The patch of Hemolysin-coregulated protein that this binder covers has two parts: the exposed edge of a beta strand and, beside it, a largely hydrophobic sheet face with charged residues at its rim. The binder, an 84-residue miniprotein, pairs its third strand with that edge and lays its second helix across the face. Every structure and effect described here is computed, and none is measured.

Target sequence: MQANTYLKYGDIKGETTAKDYEGMITLLSVDWGVGREITSFTGTAQDREASSTRLHDMTITKLQDKASTYLFKEATIGKGTDIQFYVTRQGDKVEEILKLELTDAMIANFNVVVNDDRPTETITISYTEMVMTVTPTDDDNNLEPKVVWGYSGVTGQKK

Starting binder sequence: GNGDGDENKIVIKIKKDKKGKLTTEVILPEKFKTKKLMEYVAKAKELAKDPKNIERVLATVTKLAQNIPEDKPYDLNIHIDILQ

A model of the two together, with the target as the first chain:
């Protein structure tokens, strides 16, 4: 089975030619996470406080493409935009298996490594809200319900 | 315990090599090794043995993340490295 990873970054055009994902940005990897800190001033449960949830910046890697100059511009003067990340597989048709939706995304870092091959770019993206949607098939080839998981960094609450 | 020494750090790595082999690594600190979470870990690793199950691996990992106890501090990191 072959899977592909695509990024839709507002109106910025990449080089993806896959049907239904044309013009998106092809990625090599994606890394994200969430932290939850619990503050305790004593060793007892009744003294614990509710803590905050912190969304980790998303880090992506990609090969240099026609989106690179526009993403660099976003890193310098961008004001935030909603973005979507997709993992797909090739069957009879291109099928979406994972979707990440990031709200108010801003590029925090843009690094380039140049070697003998096509440059590799590492981009760190901050956001205020993330929703992850997975569409699985069960062991018996029956459709399973979508699995949705989301957090708002502003409220520290699950969605 | 582990090499990073962080008892709150939960790491999930889903990688697919150029031959299409799917691997799933889960680092789960001792305080999070509950029956429920360990069942999700076992399910994800079993599913990963067949690359056709990548969407089910992702769903199982998502359910694992949804079931992390909210009354304990944790730092969850999910890394997806899917080559073309």
């Amino acid at each position: 089975m072959q899977a592909n990873t695509y990024l839709k970054y507002g109106d910025i055009k990449g080089e993806t030619t896959a049907k239904d994902y044309e013009g998106m940005i092809t990625l090599l990897s994606v890394d994200w996470g969430v932290g939850r800190e619990i503050t305790s001033f004593t060793g007892t449960a009744q003294d614990r406080e509710a803590s905050s949830t912190r969304l980790h910046d998303m880090t992506i890697t990609k090969l240099q493409d026609k989106a690179s100059t526009y993403l660099f511009k976003e890193a310098t003067i961008g004001k935030g935009t909603d973005i979507q990340f997709y993992v797909t597989r090739q069957g009879d048709k291109v099928e979406e298996i994972l979707k990440l939706e990031l709200t108010d995304a801003m590029i925090a870092n843009f690094n380039v490594v140049v070697n003998d091959d096509r440059p590799t770019e590492t981009i760190t993206i901050s956001y205020t809200e993330m929703v992850m949607t997975v569409t699985p098939t069960d062991d018996d080839n029956n459709l399973e319900p979508k699995v949705v998981w989301g957090y708002s960094g502003v409220t520290g609450q699950k969605k | 315990g582990n090499g990073d020494g962080d008892e709150n750090k939960i790491v999930i790595k889903i990688k697919k090599d150029k031959k299409g082999k799917l691997t799933t690594e889960v680092i789960l600190p001792e305080k999070f090794k509950t029956k429920k979470l360990m069942e999700y870990v076992a399910k994800a690793k079993e599913l990963a043995k067949d690359p056709k199950n990548i969407e089910r691996v992702l769903a199982t990992v998502t359910k694992l993340a949804q079931n992390i106890p909210e009354d304990k501090p944790y730092d969850l990191n999910i890394h997806i490295d899917i080559l073309q």

Each round makes one or two swaps in the template, the best-ranked binder up to that point.

Does swapping Tyr74 to Phe make a stronger binder? No, it is predicted to bind about as well. On the binder's pairing strand, either ring rests against target Arg36 while the backbones hydrogen-bond. Phe lacks the hydroxyl that bonds to target Tyr151, so that link appears dispensable. The template stays as it is.

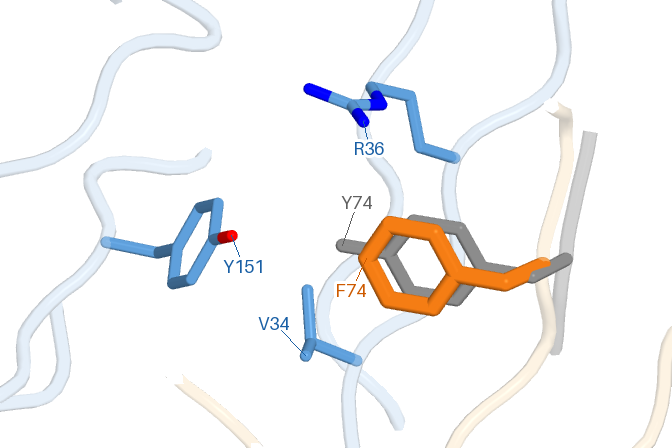
Tyr74 to Phe, with the old side chain in gray, the new one in orange, and target Val34, Arg36 and Tyr151 in blue. Throughout, dashed lines are the polar contacts of just the one model drawn; only those that persist from model to model count as bonds in the text.

With Asp71 to Phe and Pro73 to Asn, would the binder lose grip? Yes, its predicted grip loosens. In the loop before the pairing strand, Pro73 leans on target Ile38 and Asp71 only grazes it. The variant cannot be placed reliably, so its contacts are unknown. Losing proline's stiffness could matter, as could exposing a greasy ring.

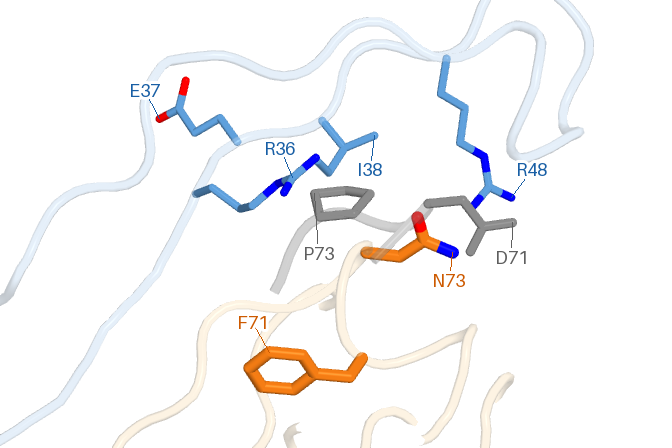
Pro73 to Asn and Asp71 to Phe, with target Arg36, Glu37, Ile38 and Arg48.

Would Leu58 to Gln with Ile80 to Met change binding? Yes, it is modelled as weaker. Leu58, on the helix, nestles against target Ile97, Leu98 and Val134, while Ile80, on the strand, meets target Val30 and Trp32. No dependable arrangement emerges for the variant. A polar amide seems ill suited to that oily patch, though the more flexible Met may also contribute.

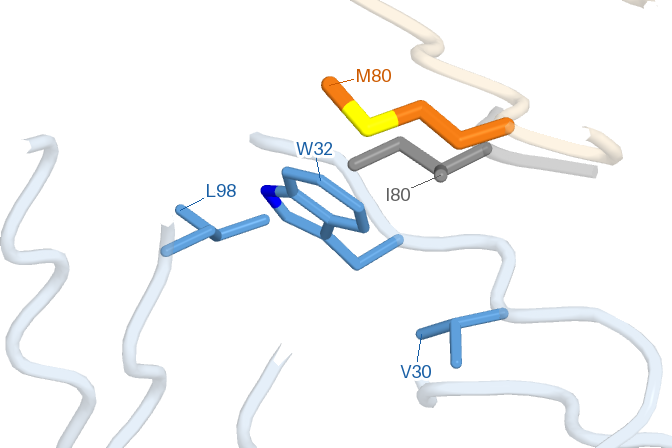
Ile80 to Met, with target Val30, Trp32 and Leu98.

Is a variant with Tyr74 to Glu and Leu76 to Phe a stronger binder? No, it is predicted to be weaker. These strand residues pair with the backbone of target Arg36 and Val34, respectively, and Leu76 tucks against target Val34 and Trp149. The variant's placement is uncertain, and either the lost ring at 74 or the added bulk at 76 could be responsible.

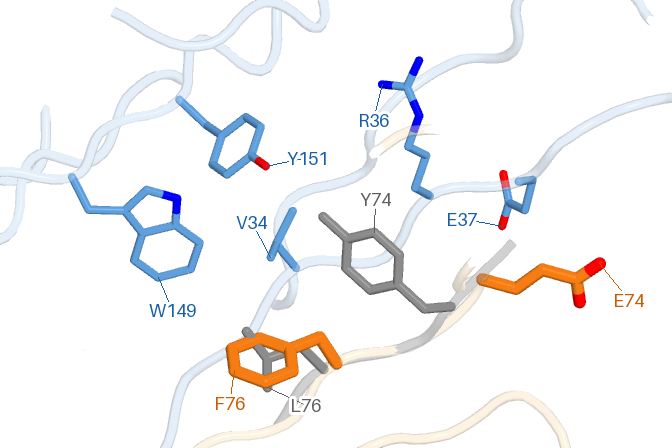
Leu76 to Phe and Tyr74 to Glu, overlaid on the template's pose, with target Val34, Arg36, Trp149 and Tyr151.

If Glu70 to Asp and Asp75 to Ser were made, would the grip slacken? No, the computed grip stays about the same. The shorter acid at loop position 70 gives up a salt bridge to target Lys158, and the backbone bond to target Arg36 goes too. Ser75, on the strand, drops a hydrogen bond to target His56. These polar links seem to add little, and the starting design remains the template.

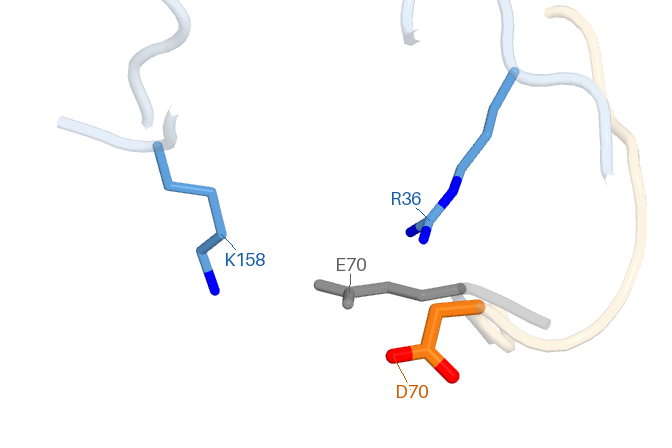
Glu70 to Asp, with target Arg36 and Lys158.

Would Leu58 to Phe with Asp81 to Glu leave the binder binding any differently? Yes, far more strongly in the prediction. Phe58 keeps leucine's contacts with target Ile97, Leu98 and Val134 and also reaches Val87, plausibly filling the hydrophobic patch more completely. Glu81 lies against target Ser29 as Asp did, while its neighbor Ile82 gains backbone pairing with target Leu28. The round cannot divide the credit, and both swaps enter the template.

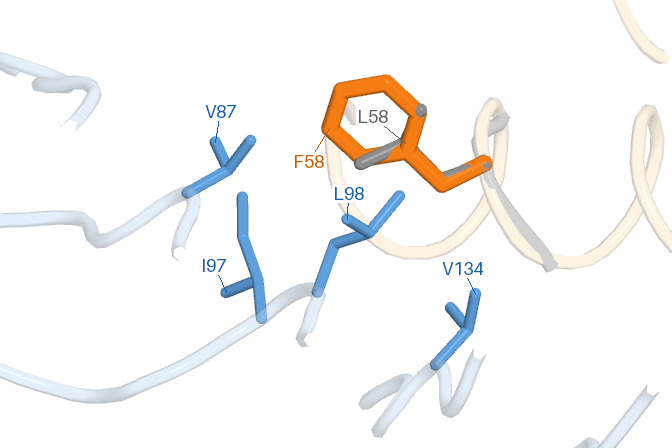
Leu58 to Phe, with target Val87, Ile97, Leu98 and Val134.

Is the Glu55 to Asp variant a stronger binder? Yes, it is predicted to be stronger. This helix residue keeps its salt bridge to target Arg89, its contacts with Ile97 and Pro136, and its hydrogen bond to Thr137. Asp also bonds to the backbone of that threonine, suggesting that the shorter acid fits the target loop more neatly. Asp55 joins the template.

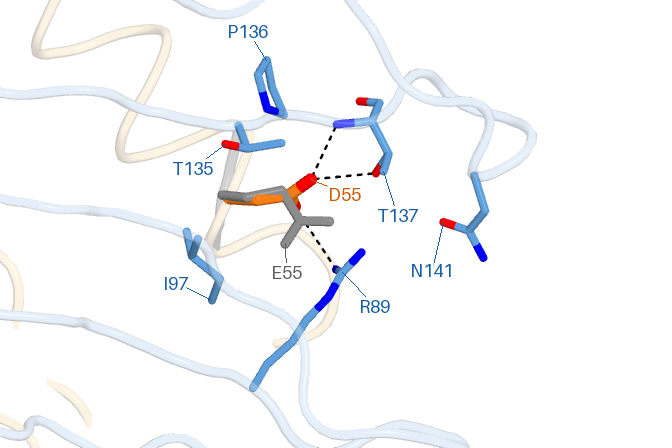
Glu55 to Asp, with target Arg89, Ile97, Pro136 and Thr137.

Would swapping Arg56 to Val cost the binder its grip? No, the modelled grip is about unchanged. From the helix, Arg56 bonds to the backbone of target Thr137 and Asp138 and forms a salt bridge with Asp139, whereas Val makes no lasting contact. The contacts don't explain the tie, although exposed polar bonds often gain little over bonds to water. The template keeps Arg56.

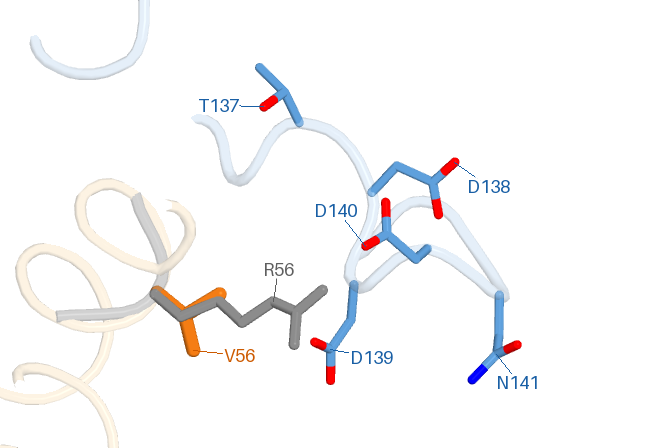
Arg56 to Val, with the target stretch from Thr137 to Asn141.

Do Leu76 to Lys and Leu83 to Val give a stronger binder? No, predicted binding is far weaker. Leu83, at the strand's end, only skims target Leu28, but Leu76 sits against hydrophobic target Val34 and Trp149. Putting a charge there is the likelier problem, though the swaps come together and the variant has no trustworthy bound structure.

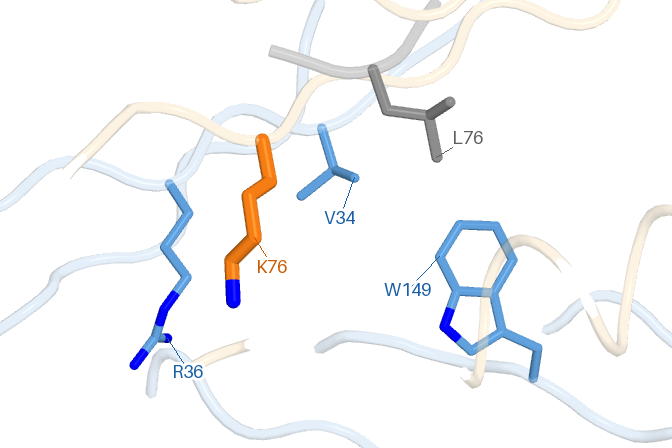
Leu76 to Lys, overlaid on the template's pose, with target Val34, Arg36 and Trp149.

With Ala65 to Leu and Tyr74 to Phe, would the hold loosen? No, it is expected to tighten. Leu65, on the helix, meets target Trp149 as Ala did but offers the ring more hydrophobic surface. Phe74 preserves the contacts with target Arg36, and elsewhere binder Lys52 loses a backbone bond to target Arg89. Since Phe74 alone makes little difference on the starting design, Leu65 probably drives the gain. Both swaps are carried forward.

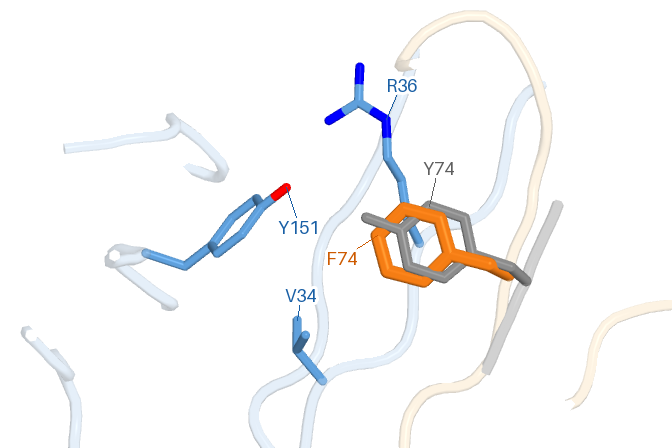
Tyr74 to Phe, with target Val34, Arg36 and Tyr151.

Would Lys72 to Gln with Glu81 to Val alter binding? Yes, it is computed to be far weaker. Loop position 72 hardly reaches target Arg36 and Ile38 in either form, while Val81 largely loses the contact with target Ser29. That points tentatively to position 81. New hydrogen bonds elsewhere, including one from binder Glu70 to target Tyr151, do not make up the loss.

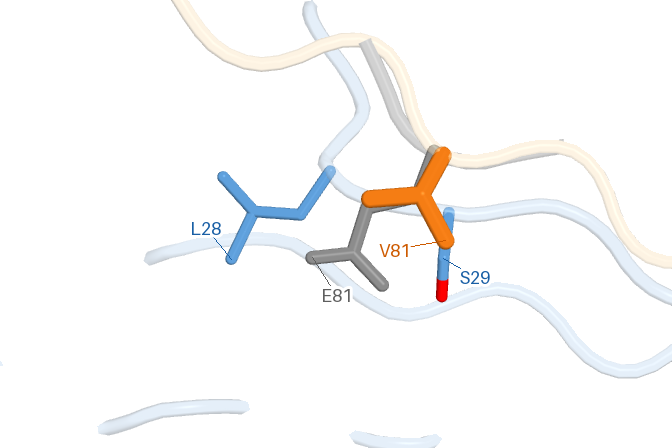
Glu81 to Val, with target Leu28 and Ser29.

Is the binder stronger with Ile78 to Leu and Glu81 to Thr? No, it is predicted to be far weaker. Residue 78 now pairs with target Val34 instead of Trp32, and residue 81 moves from target Ser29 to Asp31. The strand appears to have slipped by two residues, and binder Ile82 loses its pairing with target Leu28. Either swap could prompt the shift.

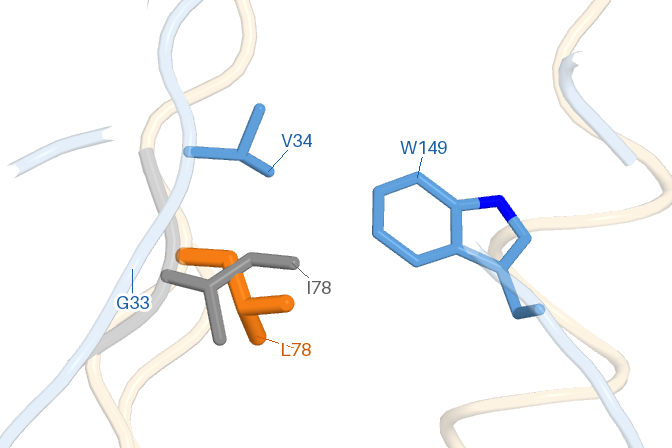
Ile78 to Leu, with the template overlaid on the variant's pose, beside target Gly33, Val34 and Trp149.

If Arg56 to Lys and Phe74 to Gln were made, would the binder lose grip? Yes, its predicted grip loosens sharply. Lys56 only brushes the target loop that Arg bonds to, and Gln74 keeps the backbone pairing with target Arg36 but no longer rests against it. Because Val is tolerated at 56, the missing ring at 74 is the more plausible cause.

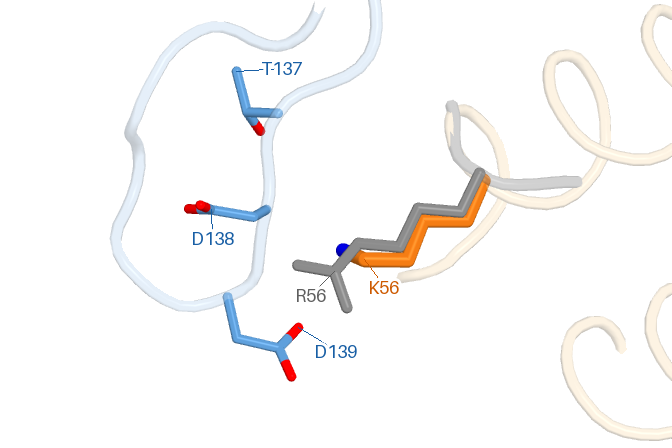
Arg56 to Lys, with target Thr137, Asp138 and Asp139.

Would Asp55 to Tyr with Gln84 to Val make any difference? Yes, modelled binding is weaker. Tyr55 touches target Arg89, Ile97 and Thr137 but forms neither the salt bridge nor the hydrogen bonds, and binder Arg56 loses its bonds to the target backbone. Val84, at the binder's tip, settles against target Gln2. The lost acid is a reasonable suspect, though this round does not isolate it.

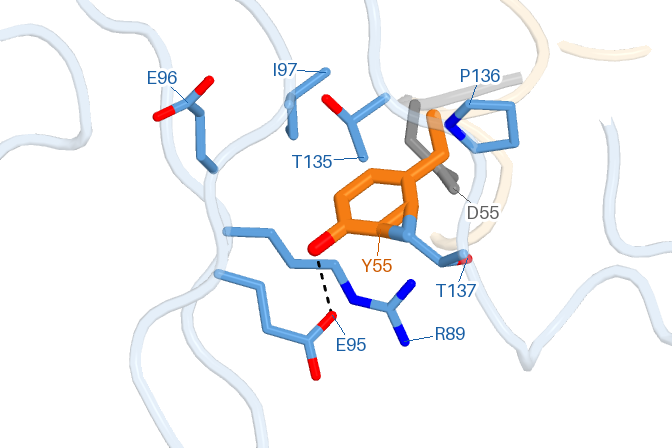
Asp55 to Tyr, with target Arg89, Ile97, Pro136 and Thr137.

Does Lys63 to Tyr make a stronger binder? No, it is expected to bind about as well. Either side chain reaches from the helix to target Val147, and the ring finds no additional partner. Binder Gln66 gains a backbone bond to target Lys158 without evident benefit, so the template keeps Lys63.

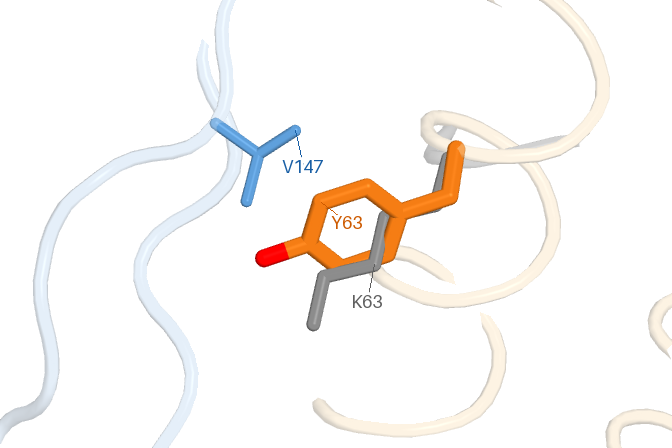
Lys63 to Tyr, with target Val147.

The best-ranked design overall carries Glu55 to Asp, Leu58 to Phe, Ala65 to Leu, Tyr74 to Phe and Asp81 to Glu. It is predicted to bind far better than the start, and its interface is modelled with confidence.

Final binder sequence: GNGDGDENKIVIKIKKDKKGKLTTEVILPEKFKTKKLMEYVAKAKELAKDPKNIDRVFATVTKLLQNIPEDKPFDLNIHIEILQ

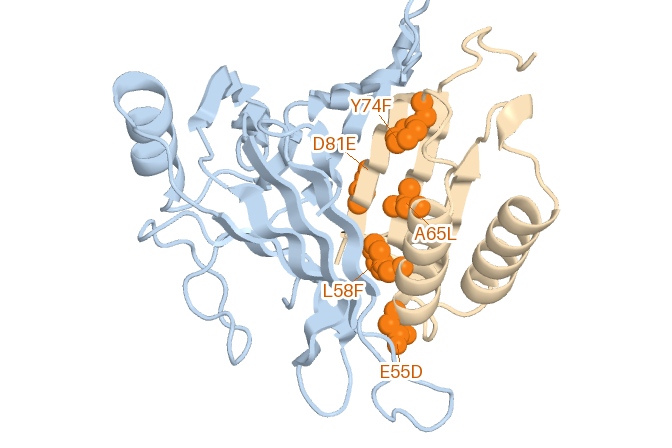
The final complex, with the target in pale blue, the binder in pale orange, and side chains that differ from the start as orange spheres.

For this target, the predictions favor a strand held in register, with binder positions 74, 76, 78, 80 and 82 pairing along the target backbone from Arg36 to Leu28. They prefer an aromatic ring at 74 and aliphatic side chains after it, Leu at 76 and Ile at 78 and 80, with Glu81 beside target Ser29. On the helix, they favor Phe58 in the patch around target Leu98, Leu65 against target Trp149, and a short acid at 55 that engages both target Arg89 and Thr137. Binder positions 56, 63, 70 and 75 look more forgiving.

The predictions argue against polar or charged residues at 58, 74 and 76, against Val or Thr at 81, and against trading the acid at 55 for a bulky ring. Because these warnings come from paired swaps, each remains an inference about the individual position.